The target is a DHH family phosphoesterase from Clostridioides difficile.

Target sequence: WEVQSKVSSIVLTQDMMNRNNISFNDVDGITTYTRDIKGIEVGILFKEKKQNEIKVSFRSKNYVDVSEIAKLFGGGGHVRAAGCTIRDSIDNAKKMVLEAVLKSI

Starting antibody Fv, numbered sequentially along each of VH and VL: VH: EVQLQQSGTVLARPGTSVKMSCKASGYDSKHLNIHWVKQRPGQGLEWIGSIYTFLDYINYKQKFKGKAKLTAVTSASTAYMEVNSLTNEDSAVYYCTRFLFATGLDYWGQGTLVTVSA VL: DIQMTQTTSSLSASLGDRVTIGCRASQDIYSNFNWYQQKPDGAVRLLIYYASLLYSGVPSRFSGSGSGTHFSLTISNLEQEDIGTYFCHQGSIDNMTFGSGTKLEIK

The two are predicted to dock like this:
Amino acid sequence: WEVQSKVSSIVLTQDMMNRNNISFNDVDGITTYTRDIKGIEVGILFKEKKQNEIKVSFRSKNYVDVSEIAKLFGGGGHVRAAGCTIRDSIDNAKKMVLEAVLKSI
Amino acid sequence: EVQLQQSGTVLARPGTSVKMSCKASGYDSKHLNIHWVKQRPGQGLEWIGSIYTFLDYINYKQKFKGKAKLTAVTSASTAYMEVNSLTNEDSAVYYCTRFLFATGLDYWGQGTLVTVSA
Amino acid sequence: DIQMTQTTSSLSASLGDRVTIGCRASQDIYSNFNWYQQKPDGAVRLLIYYASLLYSGVPSRFSGSGSGTHFSLTISNLEQEDIGTYFCHQGSIDNMTFGSGTKLEIK
């Protein structure tokens, strides 16, 4: 997994949030935490709002413009903080987003 | 004012190949997310496959693997599809269409008619 | 492959009518479902995405409903320009499928 050494990600399914009594809106700070890990440039949160509706949040630390990555998926934001919505399975969302982030580092 | 402009009608002989084009304009994207769809006369729509240029992702419906080849030239905002080993079953209108991950297939080209006959 | 079934192949209706077109998926596709219109000249446009969301520029007399395996498109106050064939679609990025279409004619 050396290809992912500058990227961290967390996947939150609806089941995970329900089992841990976490509301959909309570997790917005987690993306910043994933980025702040030492050696990480881009942090990603995949949040399942409902089946086949995946909210993706990006944060970058130093040089990646995450707003440009979000635009590839019809989203947007700021150079350091952006988001998008992917209307497909969580597995497909992860596959496409991680590839895009890795190509941008 | 998004437009997908497809290449013109093709008359082809069995056993040959055809390469058709789909030129995108009118939107602020450095990259193409294009799907291709086949429609035989009097028939419905059949998905062929997709090409996403930034991701270097190409995917085909199983029946079209080896039959269709998707390529693109991003600097020209143009996607291509080549269909090889033509038979009468390949006579159809072929559409290109833009894919948005938050929406779907939102803009469609006008179609390219391919007629295969001896 | 996910099969998309439109049991009605053609419909005939009068101007001003309310029509409903149905579609069934062979397995649960949640709301990953769209409606397209093909005009008689072959032009195709997106009408409804994510089962019920109206695409930009589509008249509000079009509406979609359903989730899981059963979906419908409703056209209220039918107009002459609504002539065409309506296709349902499951939108999985790795293997999309369309319904066979429902042709709408005006009496």

All structures and binding effects here are predictions from modelled interfaces, not measurements.

## Design 1

VH F54 rests against target L72, A100 and K103. VL Y50 meets target K50, E53 and R87, while VL G91 grazes target D88. Should we expect VH F54D, VL Y50F and VL G91I to boost binding?

No, expect a steep decline, so the start remains the parent sequence. The variant cannot be placed reliably on the target, and no single substitution can be blamed.

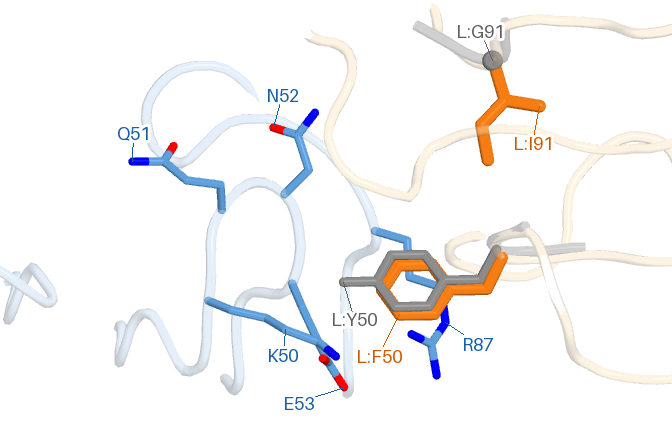
VL Y50F and G91I are overlaid on the parent's pose near target K50, E53 and R87, with old side chains gray, new ones orange and target residues blue. These views use one predicted model apiece and draw its polar contacts as dashes; only those that persist from model to model count as bonds in the text.

## Design 2

VH Y57 touches target M96, VH F101 lies against target F73, I86 and M96, and VL D94 brushes target N92. Is a variant with VH Y57F, VH F101L and VL D94G predicted to improve on the parent sequence?

No, it is a large step backward and is dropped. Its binding geometry is too uncertain to reveal the cause.

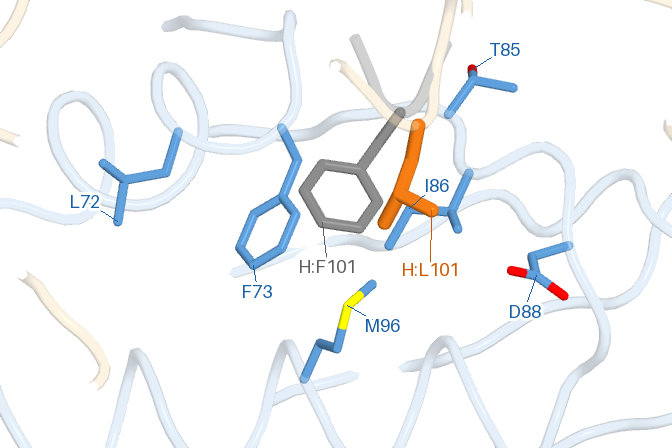
VH F101L is shown with target F73, I86 and M96.

## Design 3

Suppose VH Y57V alone replaces the tyrosine lying against target M96. What happens to binding?

It probably weakens, and the tyrosine stays. No dependable pose emerges, but valine may be too short to cover the methionine as a ring does.

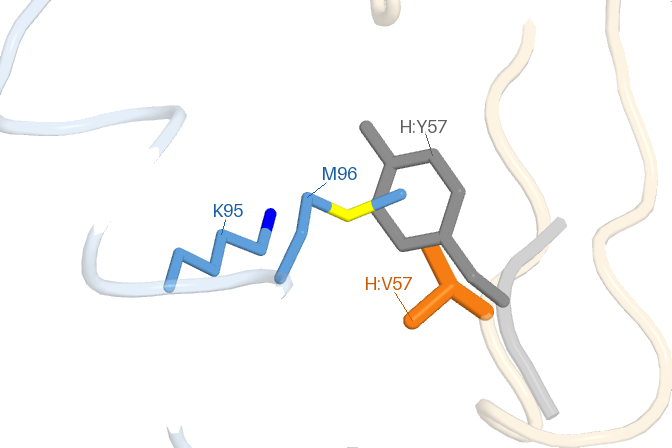
VH Y57V is shown with target K95 and M96.

## Design 4

VL Y50, in CDR-L2, contacts target K50, E53 and R87 and hydrogen-bonds to that glutamate. Should we expect VL Y50G to boost binding?

Yes, a boost is likely, and this becomes the parent sequence. Glycine only grazes target R87, and VL Y30 takes over from VL N32 against target N52. These contacts do not explain the gain, though the bulky ring may fit poorly among the charged side chains.

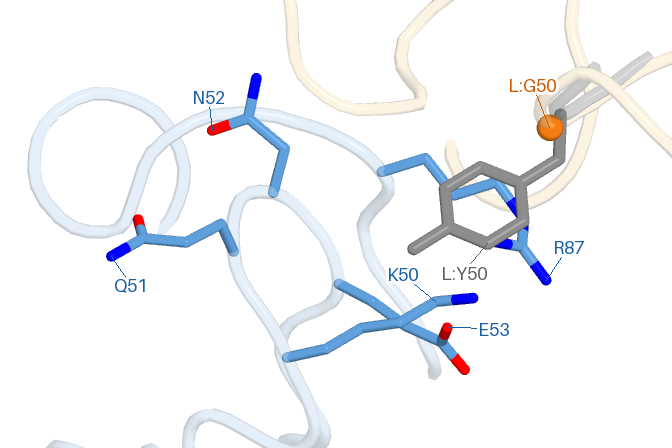
VL Y50G is shown with target K50, E53 and R87.

## Design 5

VH Y52 leans on target M96, while VH L100 has no consistent partner. VL D94 now hydrogen-bonds to target N92 and forms a salt bridge with target K95. Are VH Y52F, VH L100N and VL D94N together predicted to be an improvement?

Yes, a large one, and all three enter the parent sequence. VH F52 skims target L72 and F73, VH N100 skims target F73 and G74, and VL N94 makes no lasting contact. Elsewhere, VH K30 pairs with target E68 and VH F54 gains a backbone hydrogen bond to target K103, while VL I93 loses contacts. The benefit may come from a shift toward VH, but no substitution can claim it alone.

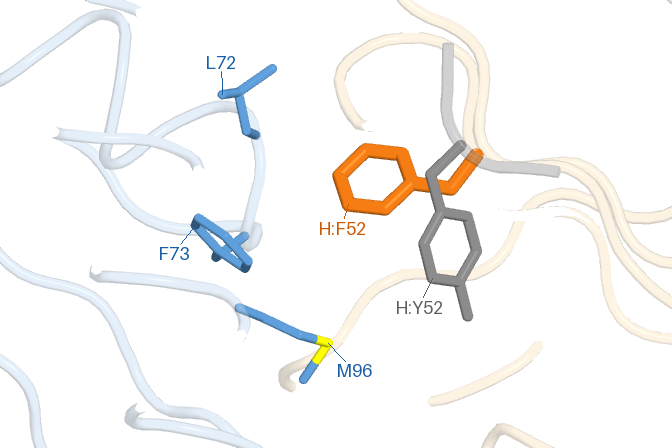
VH Y52F is shown with target L72, F73 and M96.

## Design 6

VH F54 and L55 together cover the target's helical residues L72, M96, E99, A100 and K103, and VL Y30 touches target Q51 and N52. Suppose we introduce VH F54H, VH L55V and VL Y30R. How does binding respond?

It probably weakens sharply, so none is kept. The pose is unresolved, though a more polar ring and a shorter neighbor plausibly cover this largely nonpolar patch less well.

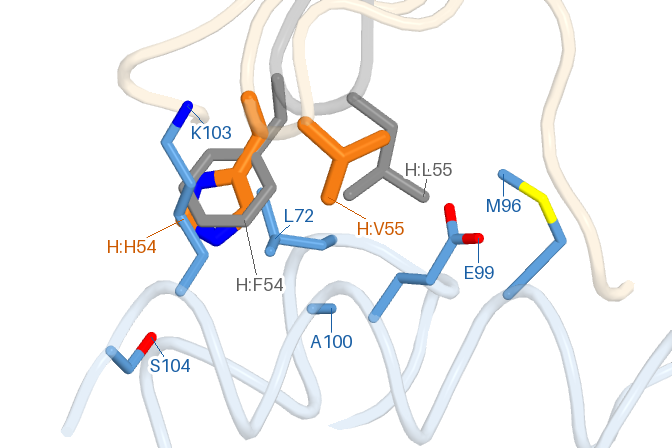
VH F54H and L55V are shown with target L72, M96, A100 and K103.

## Design 7

VH H31 touches target L72, VH T53 has no steady partner, and VH Y57 lies against target M96 and E99, hydrogen-bonding to the latter. Should we expect VH H31Y, T53D and Y57R to strengthen binding?

No, expect a decline, and the parent sequence stands. VH Y31 still meets target L72, and VH D53 stays unengaged. VH R57 forms a salt bridge with target E99 but leaves M96 and approaches the target's positive K95. That trade may be unfavorable, as may the loss of the bridge from VH K30 to target E68.

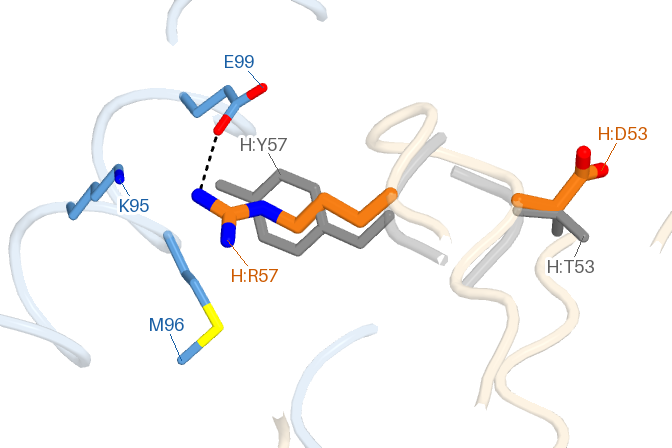
VH Y57R and T53D are shown with target K95, M96 and E99.

## Design 8

VH F54 sits against target L72, A100 and K103, VL Y30 against target Q51 and N52, and the framework residue VL Y49 against target R87. Is combining VH F54E, VL Y30H and VL Y49Q predicted to beat the parent sequence?

No, it falls far behind and is set aside. Without a trustworthy pose, lost aromatic packing is only a plausible explanation.

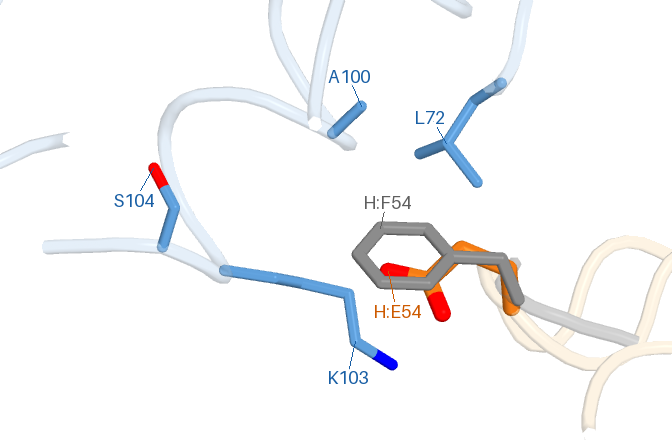
VH F54E is shown with target L72, A100 and K103.

## Design 9

VH Y57 and F101 both touch target M96, the phenylalanine also reaching target F73 and I86, while VL G50 just reaches target R87. Suppose VH Y57S, VH F101I and VL G50S are introduced. What happens to binding?

It likely becomes much weaker, and the design is discarded. Its placement is uncertain. Shortening VH Y57 may contribute, as Design 3 suggests.

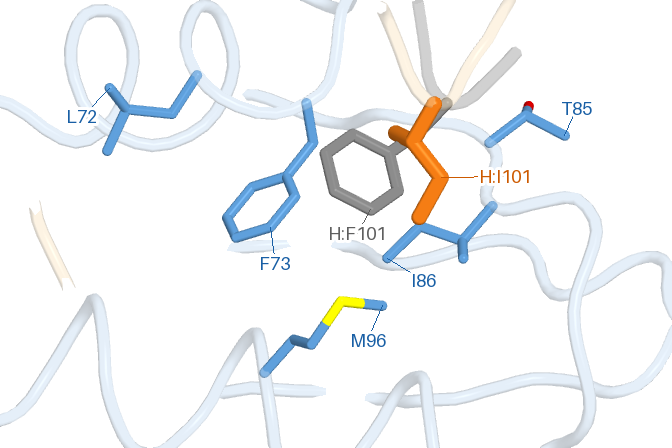
VH F101I is shown with target F73, I86 and M96.

## Design 10

VH F101, in CDR-H3, contacts target F73, I86 and M96 and shares a backbone hydrogen bond with target R87. VL N32 and G50 lightly touch that arginine, the former also brushing target N52. Should we expect VH F101M, VL N32L and VL G50D to boost binding?

Yes, a boost is likely, and all three join the parent sequence. VH M101 keeps the old contacts except target I86, and VL L32 settles against target N52 and R87. VL D50 forms salt bridges with target K50 and R87, despite the target's nearby E53. VL S31 and S92 add hydrogen bonds. Better charge matching and packing around the arginine may explain the joint gain.

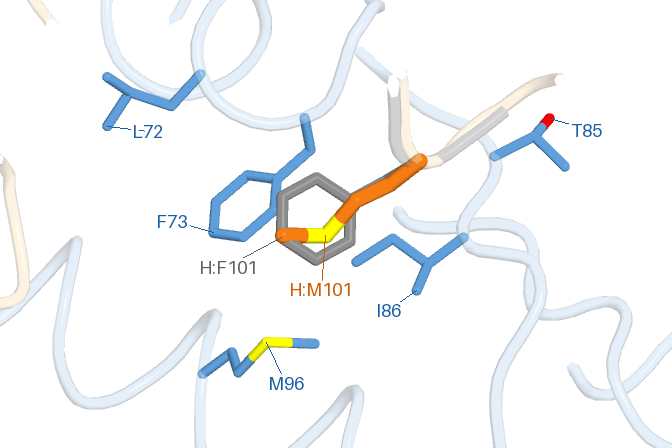
VH F101M is shown with target F73, I86 and M96.

## Design 11

VL N94, in CDR-L3, makes only glancing contact with target N92. Is VL N94S predicted to improve on the parent sequence?

No, the two are roughly equal, and asparagine stays. Serine finds no steady partner, suggesting that this contact matters little.

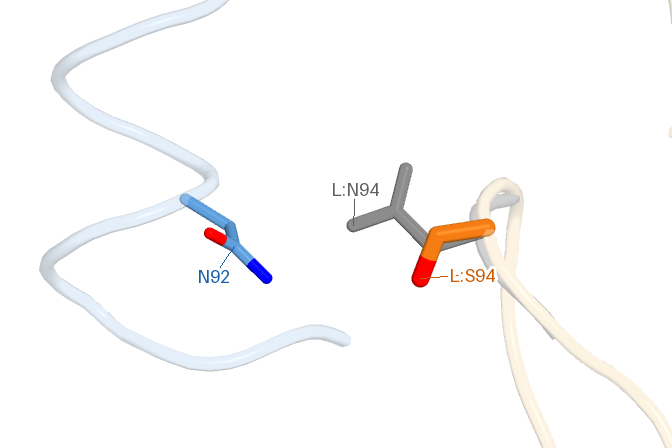
VL N94S is shown with target N92.

## Design 12

VH F54 covers target L72, A100 and K103, VL L53 grazes target R87, and VL I93 rests on target M96. Suppose we make VH F54D, VL L53F and VL I93D. What becomes of binding?

It probably weakens greatly, leaving the parent sequence unchanged. No reliable pose is found, but carboxylates facing nonpolar surface would likely shed water with little in return.

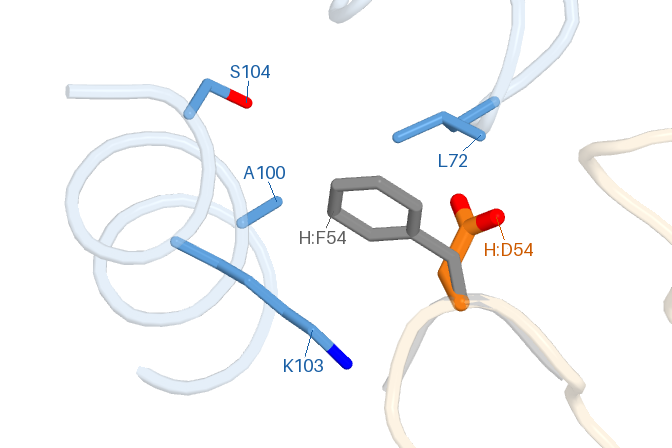
VH F54D is overlaid on the parent's pose near target L72, A100 and K103.

## Design 13

VH Y57 engages target M96 and E99, VH A102 meets target T85 and R87, and VL S31 hydrogen-bonds to target K50. Should we expect VH Y57R, VH A102S and VL S31Y to help binding?

No, expect a large decline, so none is retained. VH S102 preserves alanine's contacts. VH R57 pairs with target E99 but again leaves M96, and VL Y31 trades the lysine for target D88. VL Y49 and S92 also lose contacts with target R87, so the cost may be spread across both chains.

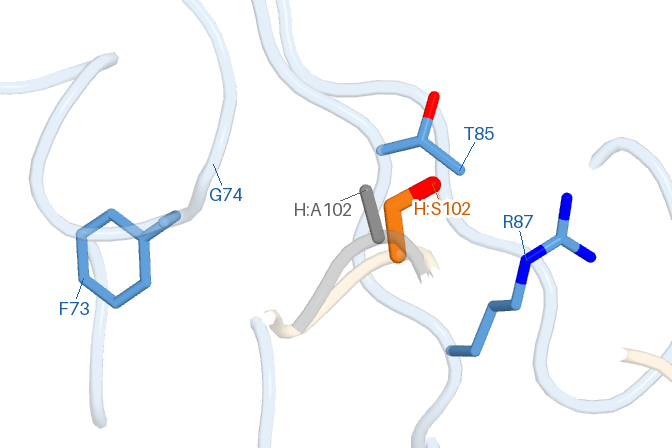
VH A102S is shown with target T85 and R87.

## Design 14

VH F52 touches target F73, VH L55 spans target M96, E99 and A100, and VH A102 adjoins target T85 and R87. Is a design with VH F52A, L55M and A102V predicted to be an improvement?

No, it is a major step backward and is dropped. The model settles on no clear pose, so lost ring packing and crowding by valine remain guesses.

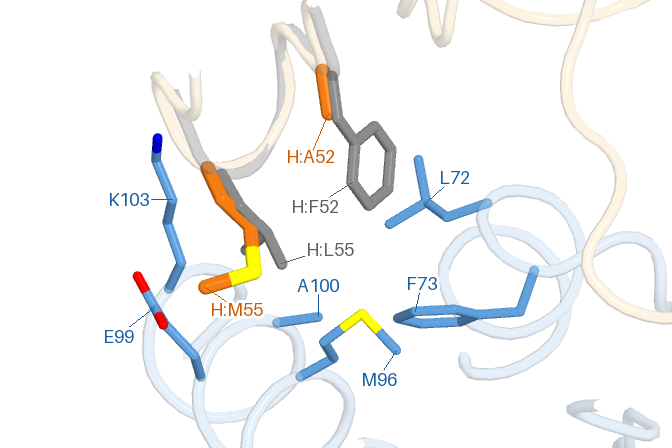
VH L55M and F52A are overlaid on the parent's pose near target F73, M96, E99 and A100.

## Design 15

VH S29 grazes target L72, VH M101 lies against target F73 and M96, and VL N94 brushes target N92. Suppose VH S29T, VH M101F and VL N94D are introduced. What happens to binding?

Probably little changes, and the parent sequence is kept. VH F101 contacts target F73 and I86 and retains the backbone bond to R87. VH T29 is unengaged, and VL D94 still brushes target N92. Small gains and losses elsewhere may cancel, and VH 101 seems to accept either methionine or phenylalanine.

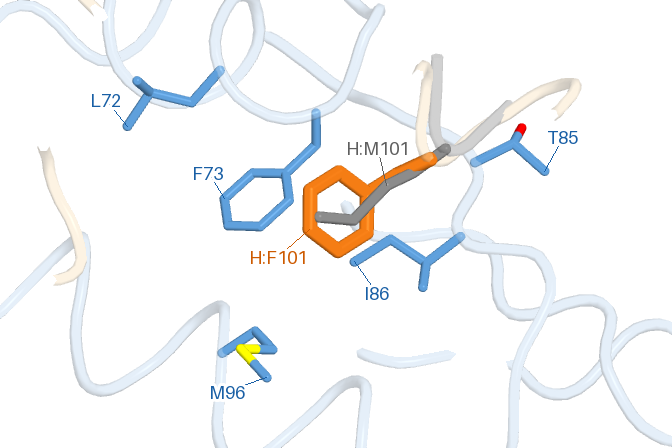
VH M101F is shown with target F73, I86 and M96.

## Design 16

VH F54, in CDR-H2, nestles among target L72, A100 and K103, with a backbone hydrogen bond to the lysine. Should we expect VH F54E alone to boost binding?

No, expect a severe decline, so phenylalanine stays. Glutamate keeps the backbone bond and target L72, but loses target A100 and the packing against K103, with no salt bridge in exchange. This site apparently needs nonpolar bulk despite the nearby positive charge, consistent with Designs 1, 6, 8 and 12.

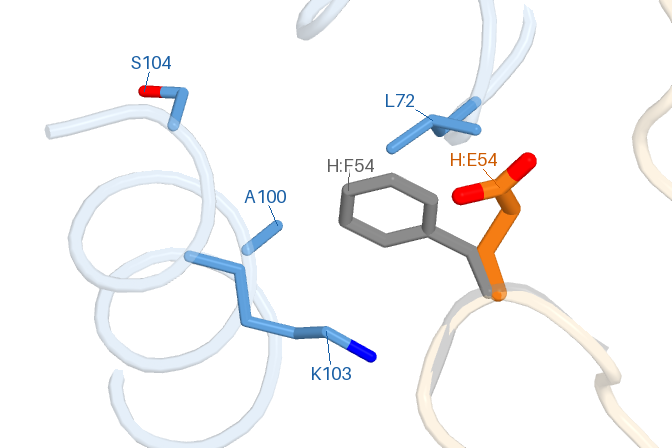
VH F54E is shown with target L72, A100, K103 and S104.

## Design 17

VH F52 contacts target F73, VL L32 meets target N52 and R87, and VL Y49 lies along the same arginine. Are VH F52Y, VL L32V and VL Y49T predicted to improve on the parent sequence?

No, they are a large step backward and are not kept. VH Y52 hydrogen-bonds to the backbone of target L72, VL V32 retains leucine's partners, and VL T49 hydrogen-bonds to target R87. Other bonds to the arginine rearrange, and VL D50 no longer packs against it. The new polar contacts may not repay the lost packing.

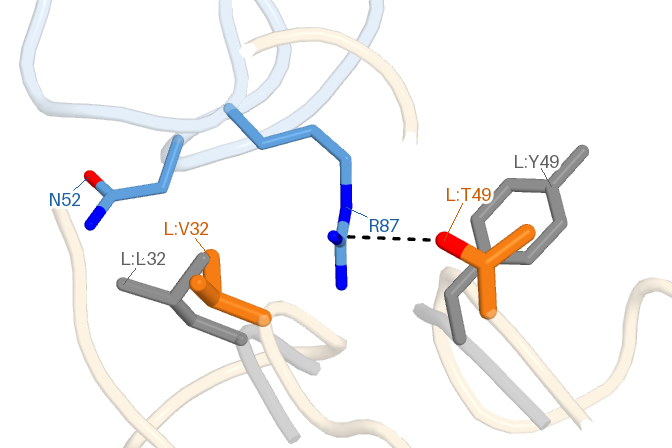
VL L32V and Y49T are shown with target N52 and R87.

## Design 18

VL I29, in CDR-L1, scarcely reaches target N52. Suppose we introduce VL I29L. How does binding respond?

Probably hardly at all, and isoleucine stays. Leucine makes the same faint contact, while VL S92 loses its bond to the backbone of target R87. A conservative change at this edge appears tolerated.

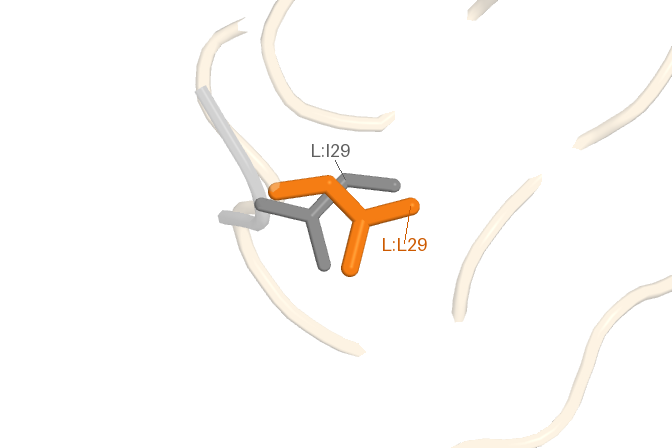
VL I29L is shown with no target residue close enough to draw.

## What the predictions favor

Design 10 is the best overall and is predicted to bind far better than the start. It carries VH Y52F, L100N and F101M with VL N32L, Y50D (by way of glycine) and D94N.

Final sequence: VH: EVQLQQSGTVLARPGTSVKMSCKASGYDSKHLNIHWVKQRPGQGLEWIGSIFTFLDYINYKQKFKGKAKLTAVTSASTAYMEVNSLTNEDSAVYYCTRFNMATGLDYWGQGTLVTVSA VL: DIQMTQTTSSLSASLGDRVTIGCRASQDIYSLFNWYQQKPDGAVRLLIYDASLLYSGVPSRFSGSGSGTHFSLTISNLEQEDIGTYFCHQGSINNMTFGSGTKLEIK

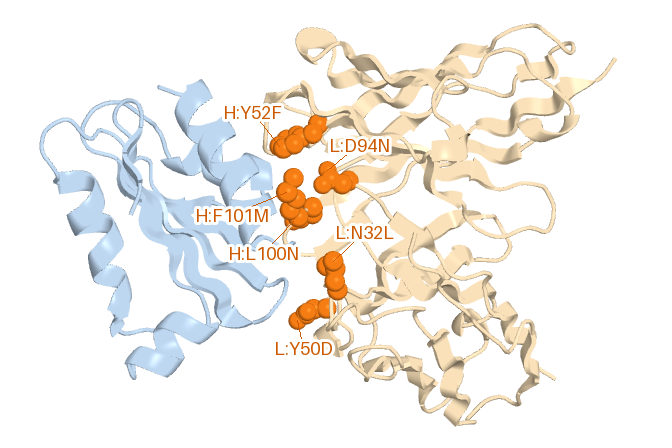
The final complex is shown with the target pale blue, the binder pale orange and side chains that differ from the start as orange spheres.

Against the target's helices, the predictions favor nonpolar cover over L72, F73, M96 and A100. The clearest evidence supports phenylalanine at VH 54 and tyrosine at VH 57. VH F52, VH L55 and VL I93 extend that cover, along with methionine or phenylalanine at VH 101, whose backbone bonds to target R87.

Around target K50 and R87, the favored arrangement combines an acid at VL 50, packing from VL L32 and Y49, and hydrogen-bonding serines at VL 31 and 92, though none of these is tested alone.

The predictions argue against an acid at VH 54, a short side chain at VH 57 and tyrosine at VL 50. On weaker evidence from combined substitutions, they also discourage arginine at VH 57, branched aliphatic residues at VH 101 and removing the ring at VL 49.